# Designing an antibody Fv against a Carboxydocella molybdate transport system regulatory protein

Target sequence (residues written without a prefix): MEVRWKAWLVYDDKAVGGSGLCALLKAIQQYGSLNQAAQKLGISYRQAWGRLRKAEAVLQRELVYKQTGGENGGGMSLTGDGERLLLFFEQMTAEINAVVSYWQQRKPF

Starting Fv (heavy chain H: and light chain L:, each numbered sequentially): VH: QVQLQESGPGLVAPSQSLSITCTVSGFSLTDYPVNWVRQPPGKGLEWLGMILILGFTHYNSALKSRLSISKDNSKSQVFLKMNSLHTDDTARYYCARAYFFALDYWGQGTTLTVSS VL: DIVLTQSPASLSASVGETVTITCRASGNIDADLAWYQQKQGKSPQLLVYYARKLKDGVPSRFSGSGSGTQYSLKINSLQPDDFGSYYCQHADEETSTFGGGTKLEIK

Predicted structure:
């Protein structure tokens, strides 16, 4: 038997997103490209964009921007707000996983 | 200005215990995890453990039985304790702040020599 | 537990050259990899996190790349200030491990 948990972020009673949104933000930071991030997650480009746009609309904040010029050419990067959101979720996840690990050792089966 | 500074005993006999204090400034221990890392003379970096924001700890599995990490948020201090010291515990000991689990700010380190 | 294998263990290069240091993980680490520079007698300094994200203030001649189990740090147009030791690190919310290090010496 295995304990699992799920969390999602809410703003003004509207869902922002959960682990799926944060995995997308992390993949964007890792690859610098929405298309590559979507491919990593096994979703379409359109689904990835829709997930980002929904979150941004609920938060009334930009989480990503297109990066033009420079050494890598064009691409996509997290904004300061996007990075803060990802950090918040990852730190919260680490703490929750520590709690879950404690209860995993105390399962009745 | 983010700073971390380690303070320890310098020289300790084998079988004794080590206590090192990491004093931080420029950030709160309620906002960032802190890690401990050591480096024996002329050798690489070895992770010892970490303390998360709410105080949960994780340790290097090879050293876990001898390690204890704690903190006092109000004093901005993180503590490393290691028991049953061996001469191969001689190293420079660092504390470092975690950012996305990378270590973005390090203390200068403090040297521990374990000698009979 | 993840084991990181860094190569080469040491490397000599001239100012202006481009060098590449590699880090291989014993299993998929999903780009949870950082790179550090340590100059003689100094503390390590973070260069790259998430395999390719440069820490603020790090010169753009440093770049990280890789995915899965294979990662690299590239230093373009090597400067005198770049010699020292380089380490890769994998970490998650429970564990952390370092590669064995690469000593970069200037000819």
């Amino acid at each position: 038997m295995e304990v699992r948990w799920k969390a999602w972020l809410v703003y003004d009673d509207k869902a922002v997103g959960g682990s799926g949104l944060c995995a997308l933000l992390k993949a964007i930071q890792q690859y610098g490209s929405l298309n590559q991030a979507a491919q990593k997650l096994g979703i379409s480009y359109r689904q990835a964009w829709g997930r980002l746009r929904k979150a941004e609309a609920v938060l009334q904040r930009e989480l990503v921007y297109k990066q033009t010029g420079g050494e890598n050419g064009g691409g996509m990067s997290l904004t300061g707000d996007g990075e803060r959101l990802l950090l918040f979720f990852e730190q919260m996840t680490a703490e929750i996983n520590a709690v879950v690990s404690y209860w995993q050792q105390r399962k009745p089966f | 200005q983010v700073q971390l500074q380690e303070s320890g005993p310098g020289l300790v006999a084998p079988s004794q215990s080590l206590s090192i204090t990491c004093t931080v400034s420029g950030f709160s221990l309620t906002d960032y995890p802190v890690n401990w890392v050591r480096q024996p003379p002329g050798k690489g970096l070895e992770w010892l453990g970490m303390i998360l924001i709410l105080g949960f700890t994780h340790y290097n599995s090879a050293l876990k039985s001898r390690l204890s990490i704690s903190k006092d948020n109000s004093k901005s201090q993180v503590f490393l304790k290691m028991n049953s010291l061996h001469t191969d515990d001689t190293a420079r000991y660092y504390c470092a702040r975690a950012y996305f689990f990378a270590l973005d700010y390090w203390g200068q380190g403090t040297t521990l020599t374990v000698s009979s | 537990d993840i084991v990181l294998t860094q190569s080469p263990a040491s490397l000599s290069a001239s100012v202006g050259e481009t060098v590449t240091i590699t880090c291989r993980a014993s299993g998929n680490i999903d780009a949870d990899l950082a790179w550090y520079q340590q100059k003689q007698g100094k503390s390590p300094q973070l260069l790259v996190y998430y395999a390719r994200k440069l820490k603020d203030g790090v010169p753009s001649r440093f770049s990280g790349s890789g995915s899965g189990t294979q990662y690299s740090l590239k230093i373009n147009s090597l400067q005198p200030d770049d010699f020292g030791s380089y380490y890769c690190q994998h970490a998650d919310e429970e564990t952390s491990t370092f590669g064995g290090g690469t000593k970069l010496e200037i000819k």

All structures and binding outcomes here are computational predictions, and none comes from an experiment.

## Round 1: H:I53L

Introduced into this binder, H:I53L is predicted to be neutral for binding. In CDR-H2, isoleucine and leucine both rest against Q91 and hydrogen-bond to E95 through the backbone. Moving the side chain's branch point seems to matter little, and the starting design remains the parent sequence.

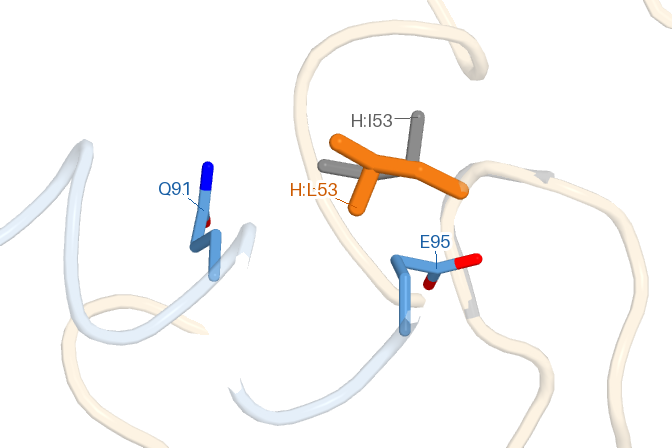
H:I53L near Q91 and E95, with the old side chain gray, the new one orange and target residues blue. Each close-up shows one of several predicted models, with close polar atoms joined by dashes; the text follows the consensus of the predictions, so the two can differ.

## Round 2: H:F101H

The model says H:F101H strengthens the interface with the target. This CDR-H3 phenylalanine only grazes E90 and A94, and histidine grazes just E90. Such faint contacts do not explain the gain, though a polar residue may be better suited beside the glutamate. The variant becomes the parent sequence.

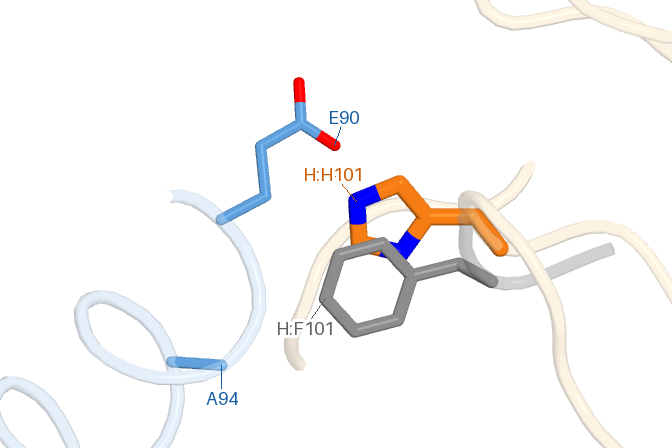
H:F101H with the target's E90 and A94.

## Round 3: L:D30S

L:D30S probably makes no difference to binding. Serine gives up this CDR-L1 aspartate's salt bridge with K40 but keeps the backbone hydrogen bond to Q30. The charge pair therefore appears dispensable, as solvent-exposed pairs often are. The parent sequence is unchanged.

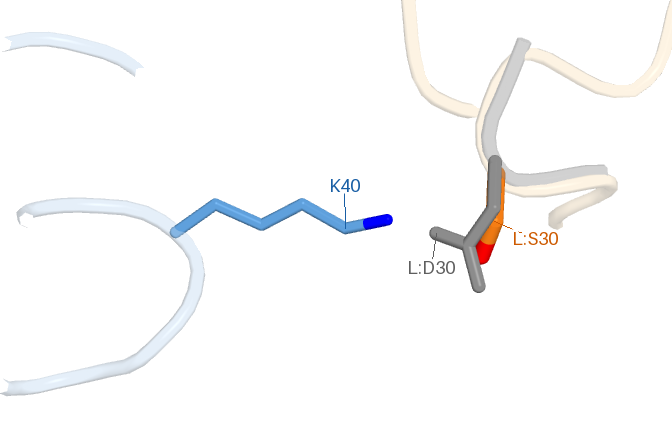
L:D30S with the target's K40.

## Round 4: H:L52R

By the model's reckoning, the H:L52R variant is a far weaker binder than the parent sequence. The CDR-H2 leucine lies against A94 and E95, whereas with arginine the model cannot place the antibody reliably. Although arginine could in principle pair with E95, a long, charged side chain presumably fits this spot poorly. Leucine stays.

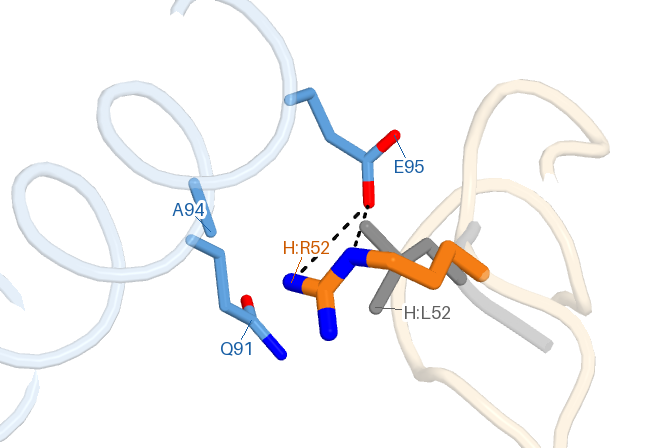
H:L52R with the target's Q91, A94 and E95.

## Round 5: H:F100Y

For the binder carrying H:F100Y, predicted association with the target is strongly disfavored relative to the parent sequence. The CDR-H3 phenylalanine nestles among E83, L86, L87 and E90, while tyrosine retains only L87 and E90. H:P33 gains contact with Q91, but H:Y99 loses its hydrogen bond to E83 and L:R52 its packing against Y31. The added hydroxyl seems to disturb the fit well beyond its own site, and the change is dropped.

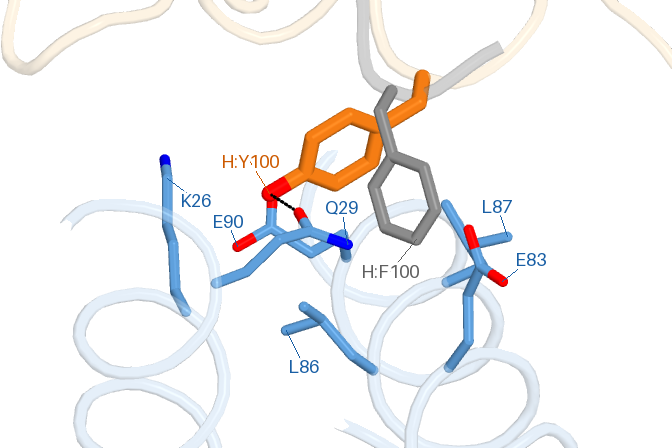
H:F100Y with the target's K26, Q29, E83, L86, L87 and E90.

## Round 6: L:D32N

The predicted outcome of L:D32N for engagement of the target is an improvement. In CDR-L1, a salt bridge with K26 becomes a hydrogen bond to the same lysine. One possible reason is that a neutral amide costs less than a carboxylate to strip of water while still giving K26 a partner. The change joins H:F101H in the parent sequence.

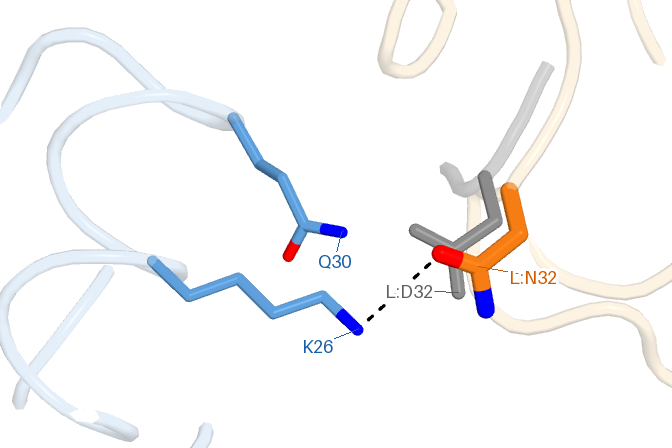
L:D32N with the target's K26 and Q30.

## Round 7: L:D30N

Introduced into this binder, L:D30N is expected to be a neutral change for binding. Asparagine keeps the backbone bond to Q30 and replaces the K40 salt bridge with a hydrogen bond. Together with the serine result, this suggests that the position needs no charge. The parent sequence keeps its aspartate.

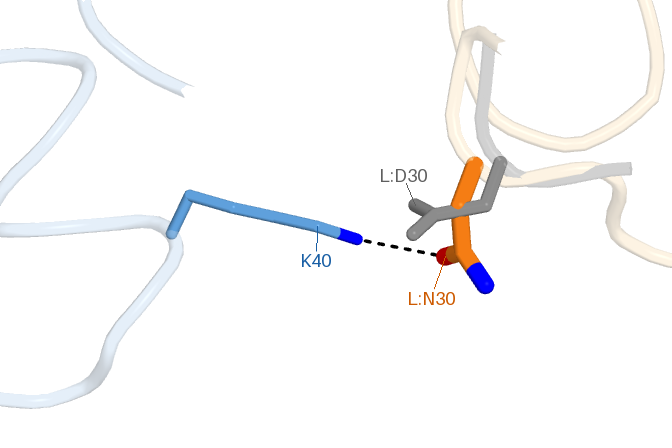
L:D30N with the target's K40.

## Round 8: H:Y99N

The model says H:Y99N greatly weakens the interface with the target. This CDR-H3 tyrosine hydrogen-bonds to E83 and leans on L87, and the asparagine variant yields no trustworthy complex. Asparagine can form hydrogen bonds too, but it likely lacks both the reach and the nonpolar surface needed here. Tyrosine is retained.

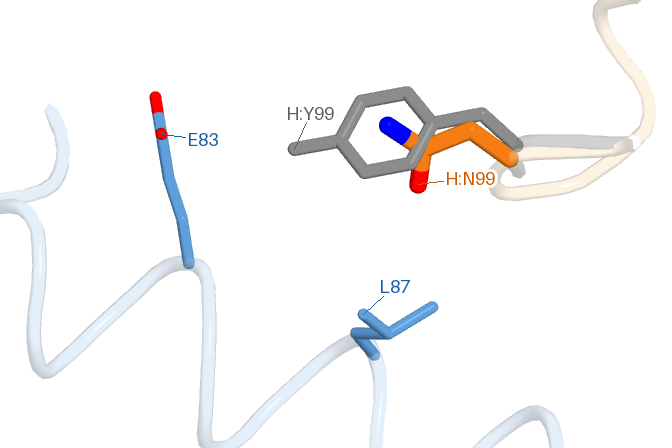
H:Y99N with the target's E83 and L87.

## Round 9: H:P33T + H:F56W + H:F100N

H:P33T + H:F56W + H:F100N probably impairs binding severely. In the parent sequence, H:P33 of CDR-H1 brushes Q91, H:F56 of CDR-H2 covers A98 and V99, and H:F100 occupies the patch around L86 and L87. The variant has no dependable binding pose. A polar amide beside those leucines is a plausible cause, but the changes cannot be separated, and none is kept.

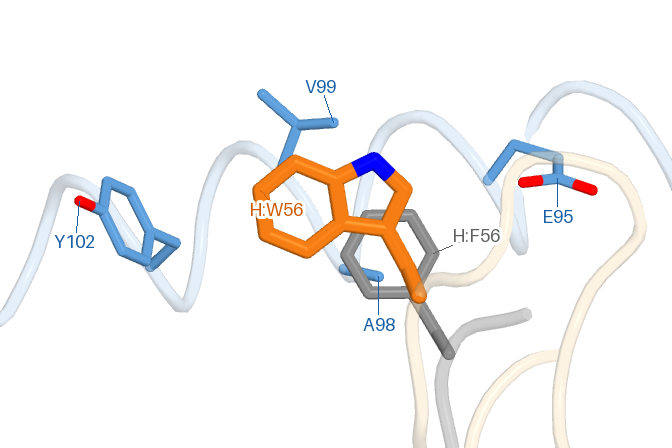
H:F56W with the target's E95, A98, V99 and Y102.

## Round 10: H:H101F + L:N32D + L:E93P

By the model's reckoning, the H:H101F + L:N32D + L:E93P variant binds far more weakly than the parent sequence. The restored H:F101 packs against A94, and L:D32 recovers its K26 salt bridge. In CDR-L3, proline still touches A94 but loses the glutamate's packing and hydrogen bond with N97. H:D31 also loses its backbone bond to Q91. Because the set undoes two favorable changes, proline's share of the loss is unknown. The set is discarded.

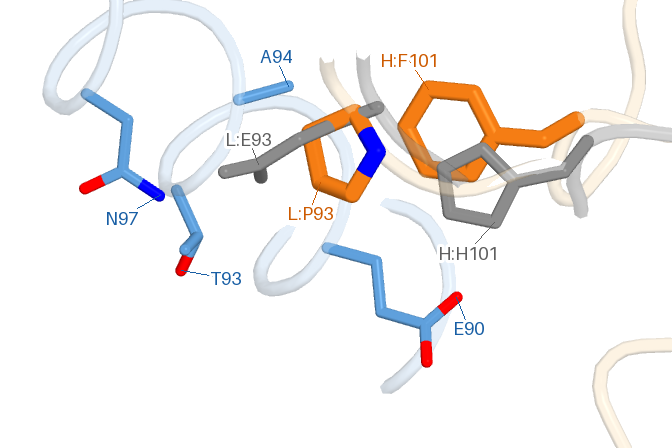
L:E93P and H:H101F with the target's E90, T93, A94 and N97.

## Round 11: L:Y50N + L:A51V + L:E94Q

For the binder carrying L:Y50N + L:A51V + L:E94Q, predicted association is favored over the parent sequence. In CDR-L2, L:Y50 contacts K26, Q29 and Q30 and hydrogen-bonds to E90. Asparagine gives up the E90 bond, still packs against K26 and Q30, and hydrogen-bonds to Q29 and the backbone of K26. Valine reaches Q30, where alanine has no lasting contact. Neither residue at L:94, in CDR-L3, engages the target steadily.

Nearby, L:D30 gains a backbone bond to K40, while L:A31 loses packing with Q30 and L:E93 with N97. CDR-L2 may now fit this polar helix better, though the round credits no single change. All three enter the parent sequence.

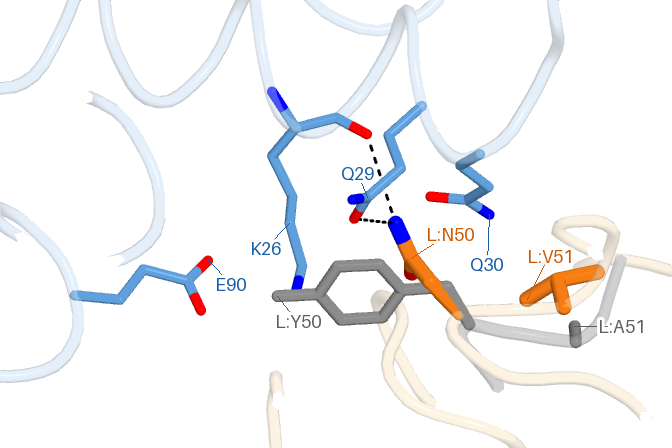
L:Y50N and L:A51V with the target's K26, Q29, Q30 and E90.

## Round 12: H:Y32R + H:F56L + H:F100V

The predicted outcome of H:Y32R + H:F56L + H:F100V is a large loss of engagement, with no reliable pose. H:Y32 in CDR-H1 only skims Q91, but the two phenylalanines cover A98 and V99, and E83, L86 and L87, respectively. Smaller aliphatic side chains may leave these surfaces underfilled, although the arginine could also contribute. The parent sequence stands.

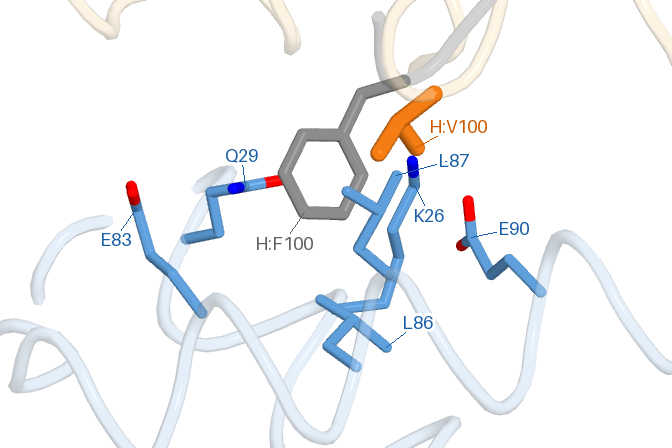
H:F100V, laid onto the parent sequence's pose, with the target's K26, Q29, E83, L86, L87 and E90.

## Round 13: H:F100Y

Introduced into the current parent sequence, H:F100Y is predicted to be a major setback for binding. This time tyrosine hydrogen-bonds to the backbone of E83 and contacts L86, L87 and E90, and L:A31 and L:N50 gain some packing. However, H:Y99 again loses its E83 bond, H:L52 leaves A94, and H:I53 leaves Q91. A new hydrogen bond apparently cannot repay the disruption of neighboring contacts, so phenylalanine stays.

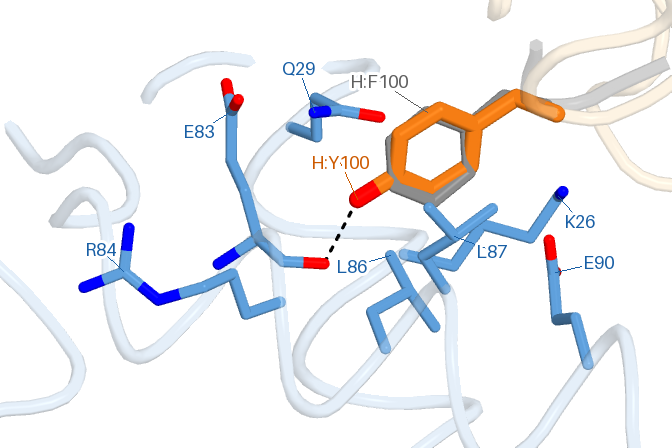
H:F100Y with the target's K26, Q29, E83, R84, L86, L87 and E90.

## Round 14: H:L52V

The model says H:L52V weakens the interface with the target. Valine keeps contact with E95 but no longer reaches A94. Taken with the arginine result, this suggests a need for a nonpolar side chain of about leucine's length. The change is not carried forward.

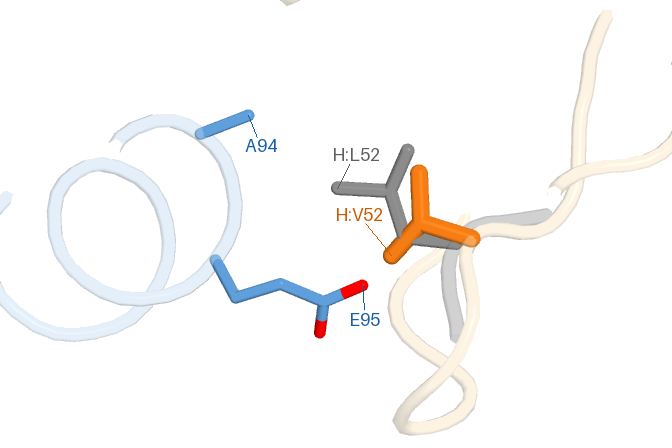
H:L52V with the target's A94 and E95.

## Round 15: L:Y49N

L:Y49N probably impairs binding. This framework tyrosine hydrogen-bonds to E83, whereas asparagine, presumably too short, makes no persistent contact. The light chain's hydrogen bonds also rearrange: L:A31 and L:N32 gain bonds to Q30, L:N32 loses K26, L:D30 loses K40, and L:N50 shifts from the backbone of K26 to its side chain. The parent sequence keeps tyrosine.

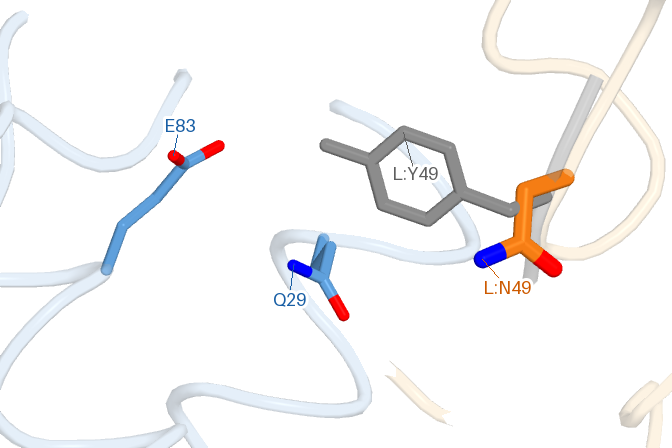
L:Y49N with the target's Q29 and E83.

## Round 16: H:H101S

By the model's reckoning, the H:H101S variant is about as good a binder as the parent sequence. Histidine now lightly touches K26 and E90, and serine has no stable contact at all. The earlier gain here may thus owe more to removing phenylalanine than to anything histidine supplies. Histidine remains in place.

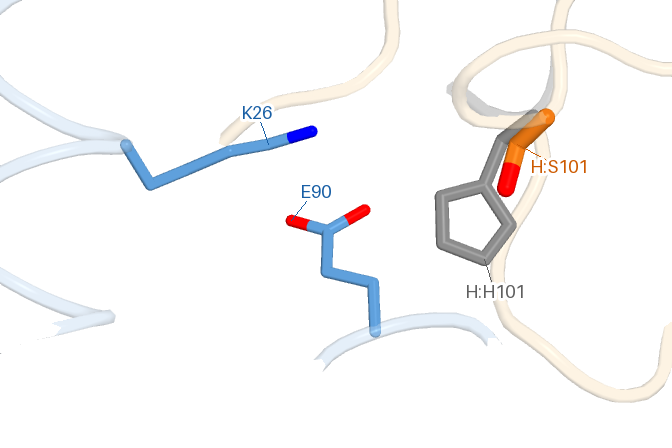
H:H101S with the target's K26 and E90.

## Round 17: L:N50Y

For the binder carrying L:N50Y, computed association is disfavored relative to the parent sequence. Tyrosine regains the E90 hydrogen bond and packs against K26 and Q29, but forfeits asparagine's bonds to Q29 and the K26 backbone. L:D30 swaps its K40 bond for a backbone bond and salt bridge to K26, and L:A31 again meets Q30. This reversal isolates one change from round 11 and suggests that the compact amide suits the site better, at least beside L:V51. Asparagine is kept.

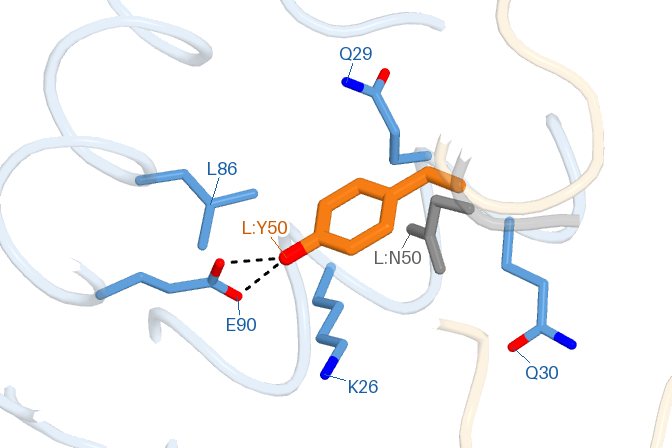
L:N50Y with the target's K26, Q29, Q30, L86 and E90.

## Round 18: L:R52N

The predicted outcome of L:R52N for engagement of the target is a large loss. The CDR-L2 arginine lies along Q30 and Y31 and hydrogen-bonds to the backbone of Y31, while asparagine only bonds to the backbone of Q30. L:N50 loses its hold on K26 and L:D30 its bond to K40, despite new packing of L:A31 with Q30 and L:E93 with N97. Arginine's long side chain seems to steady this whole region, and it stays.

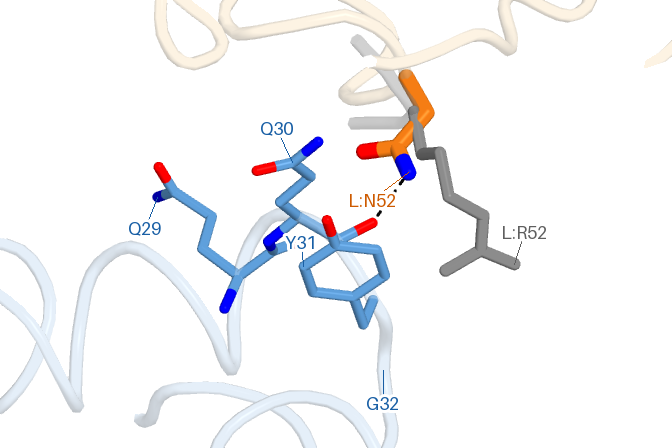
L:R52N with the target's Q29, Q30, Y31 and G32.

## What the target wants from a binder

The best design comes from round 11 and carries H:F101H + L:D32N + L:Y50N + L:A51V + L:E94Q. It is predicted to bind far better than the starting Fv, with a confidently modelled interface.

Final sequence: VH: QVQLQESGPGLVAPSQSLSITCTVSGFSLTDYPVNWVRQPPGKGLEWLGMILILGFTHYNSALKSRLSISKDNSKSQVFLKMNSLHTDDTARYYCARAYFHALDYWGQGTTLTVSS VL: DIVLTQSPASLSASVGETVTITCRASGNIDANLAWYQQKQGKSPQLLVYNVRKLKDGVPSRFSGSGSGTQYSLKINSLQPDDFGSYYCQHADEQTSTFGGGTKLEIK

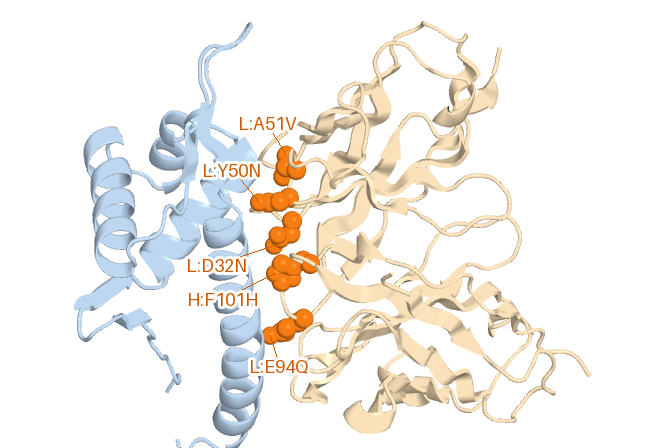
The final complex, with the target pale blue, the binder pale orange and side chains that differ from the start as orange spheres.

Along the helical surface from E83 to V99, the predictions favor closely fitted nonpolar and aromatic side chains. They favor phenylalanine at H:100 against L86 and L87, leucine at H:52 across A94 and E95, and tyrosines at H:99 and L:49 to reach E83. H:F56 covers A98 and V99 and L:E93 bonds to N97, though neither is tested alone.

Around K26 to Y31, the predictions favor neutral amides at L:32 and L:50 and arginine at L:52. L:V51 adds contact with Q30, but its own contribution is untested. There is latitude at H:53 for isoleucine or leucine, at L:30 for aspartate, serine or asparagine, and at H:101 for histidine or serine in preference to phenylalanine.

The predictions argue against adding a hydroxyl at H:100, shortening or charging H:52, and cutting H:Y99, L:Y49 or L:R52 down to asparagine. They also give no reason to prize the salt bridges to K26 and K40, since neutral partners are predicted to serve as well or better.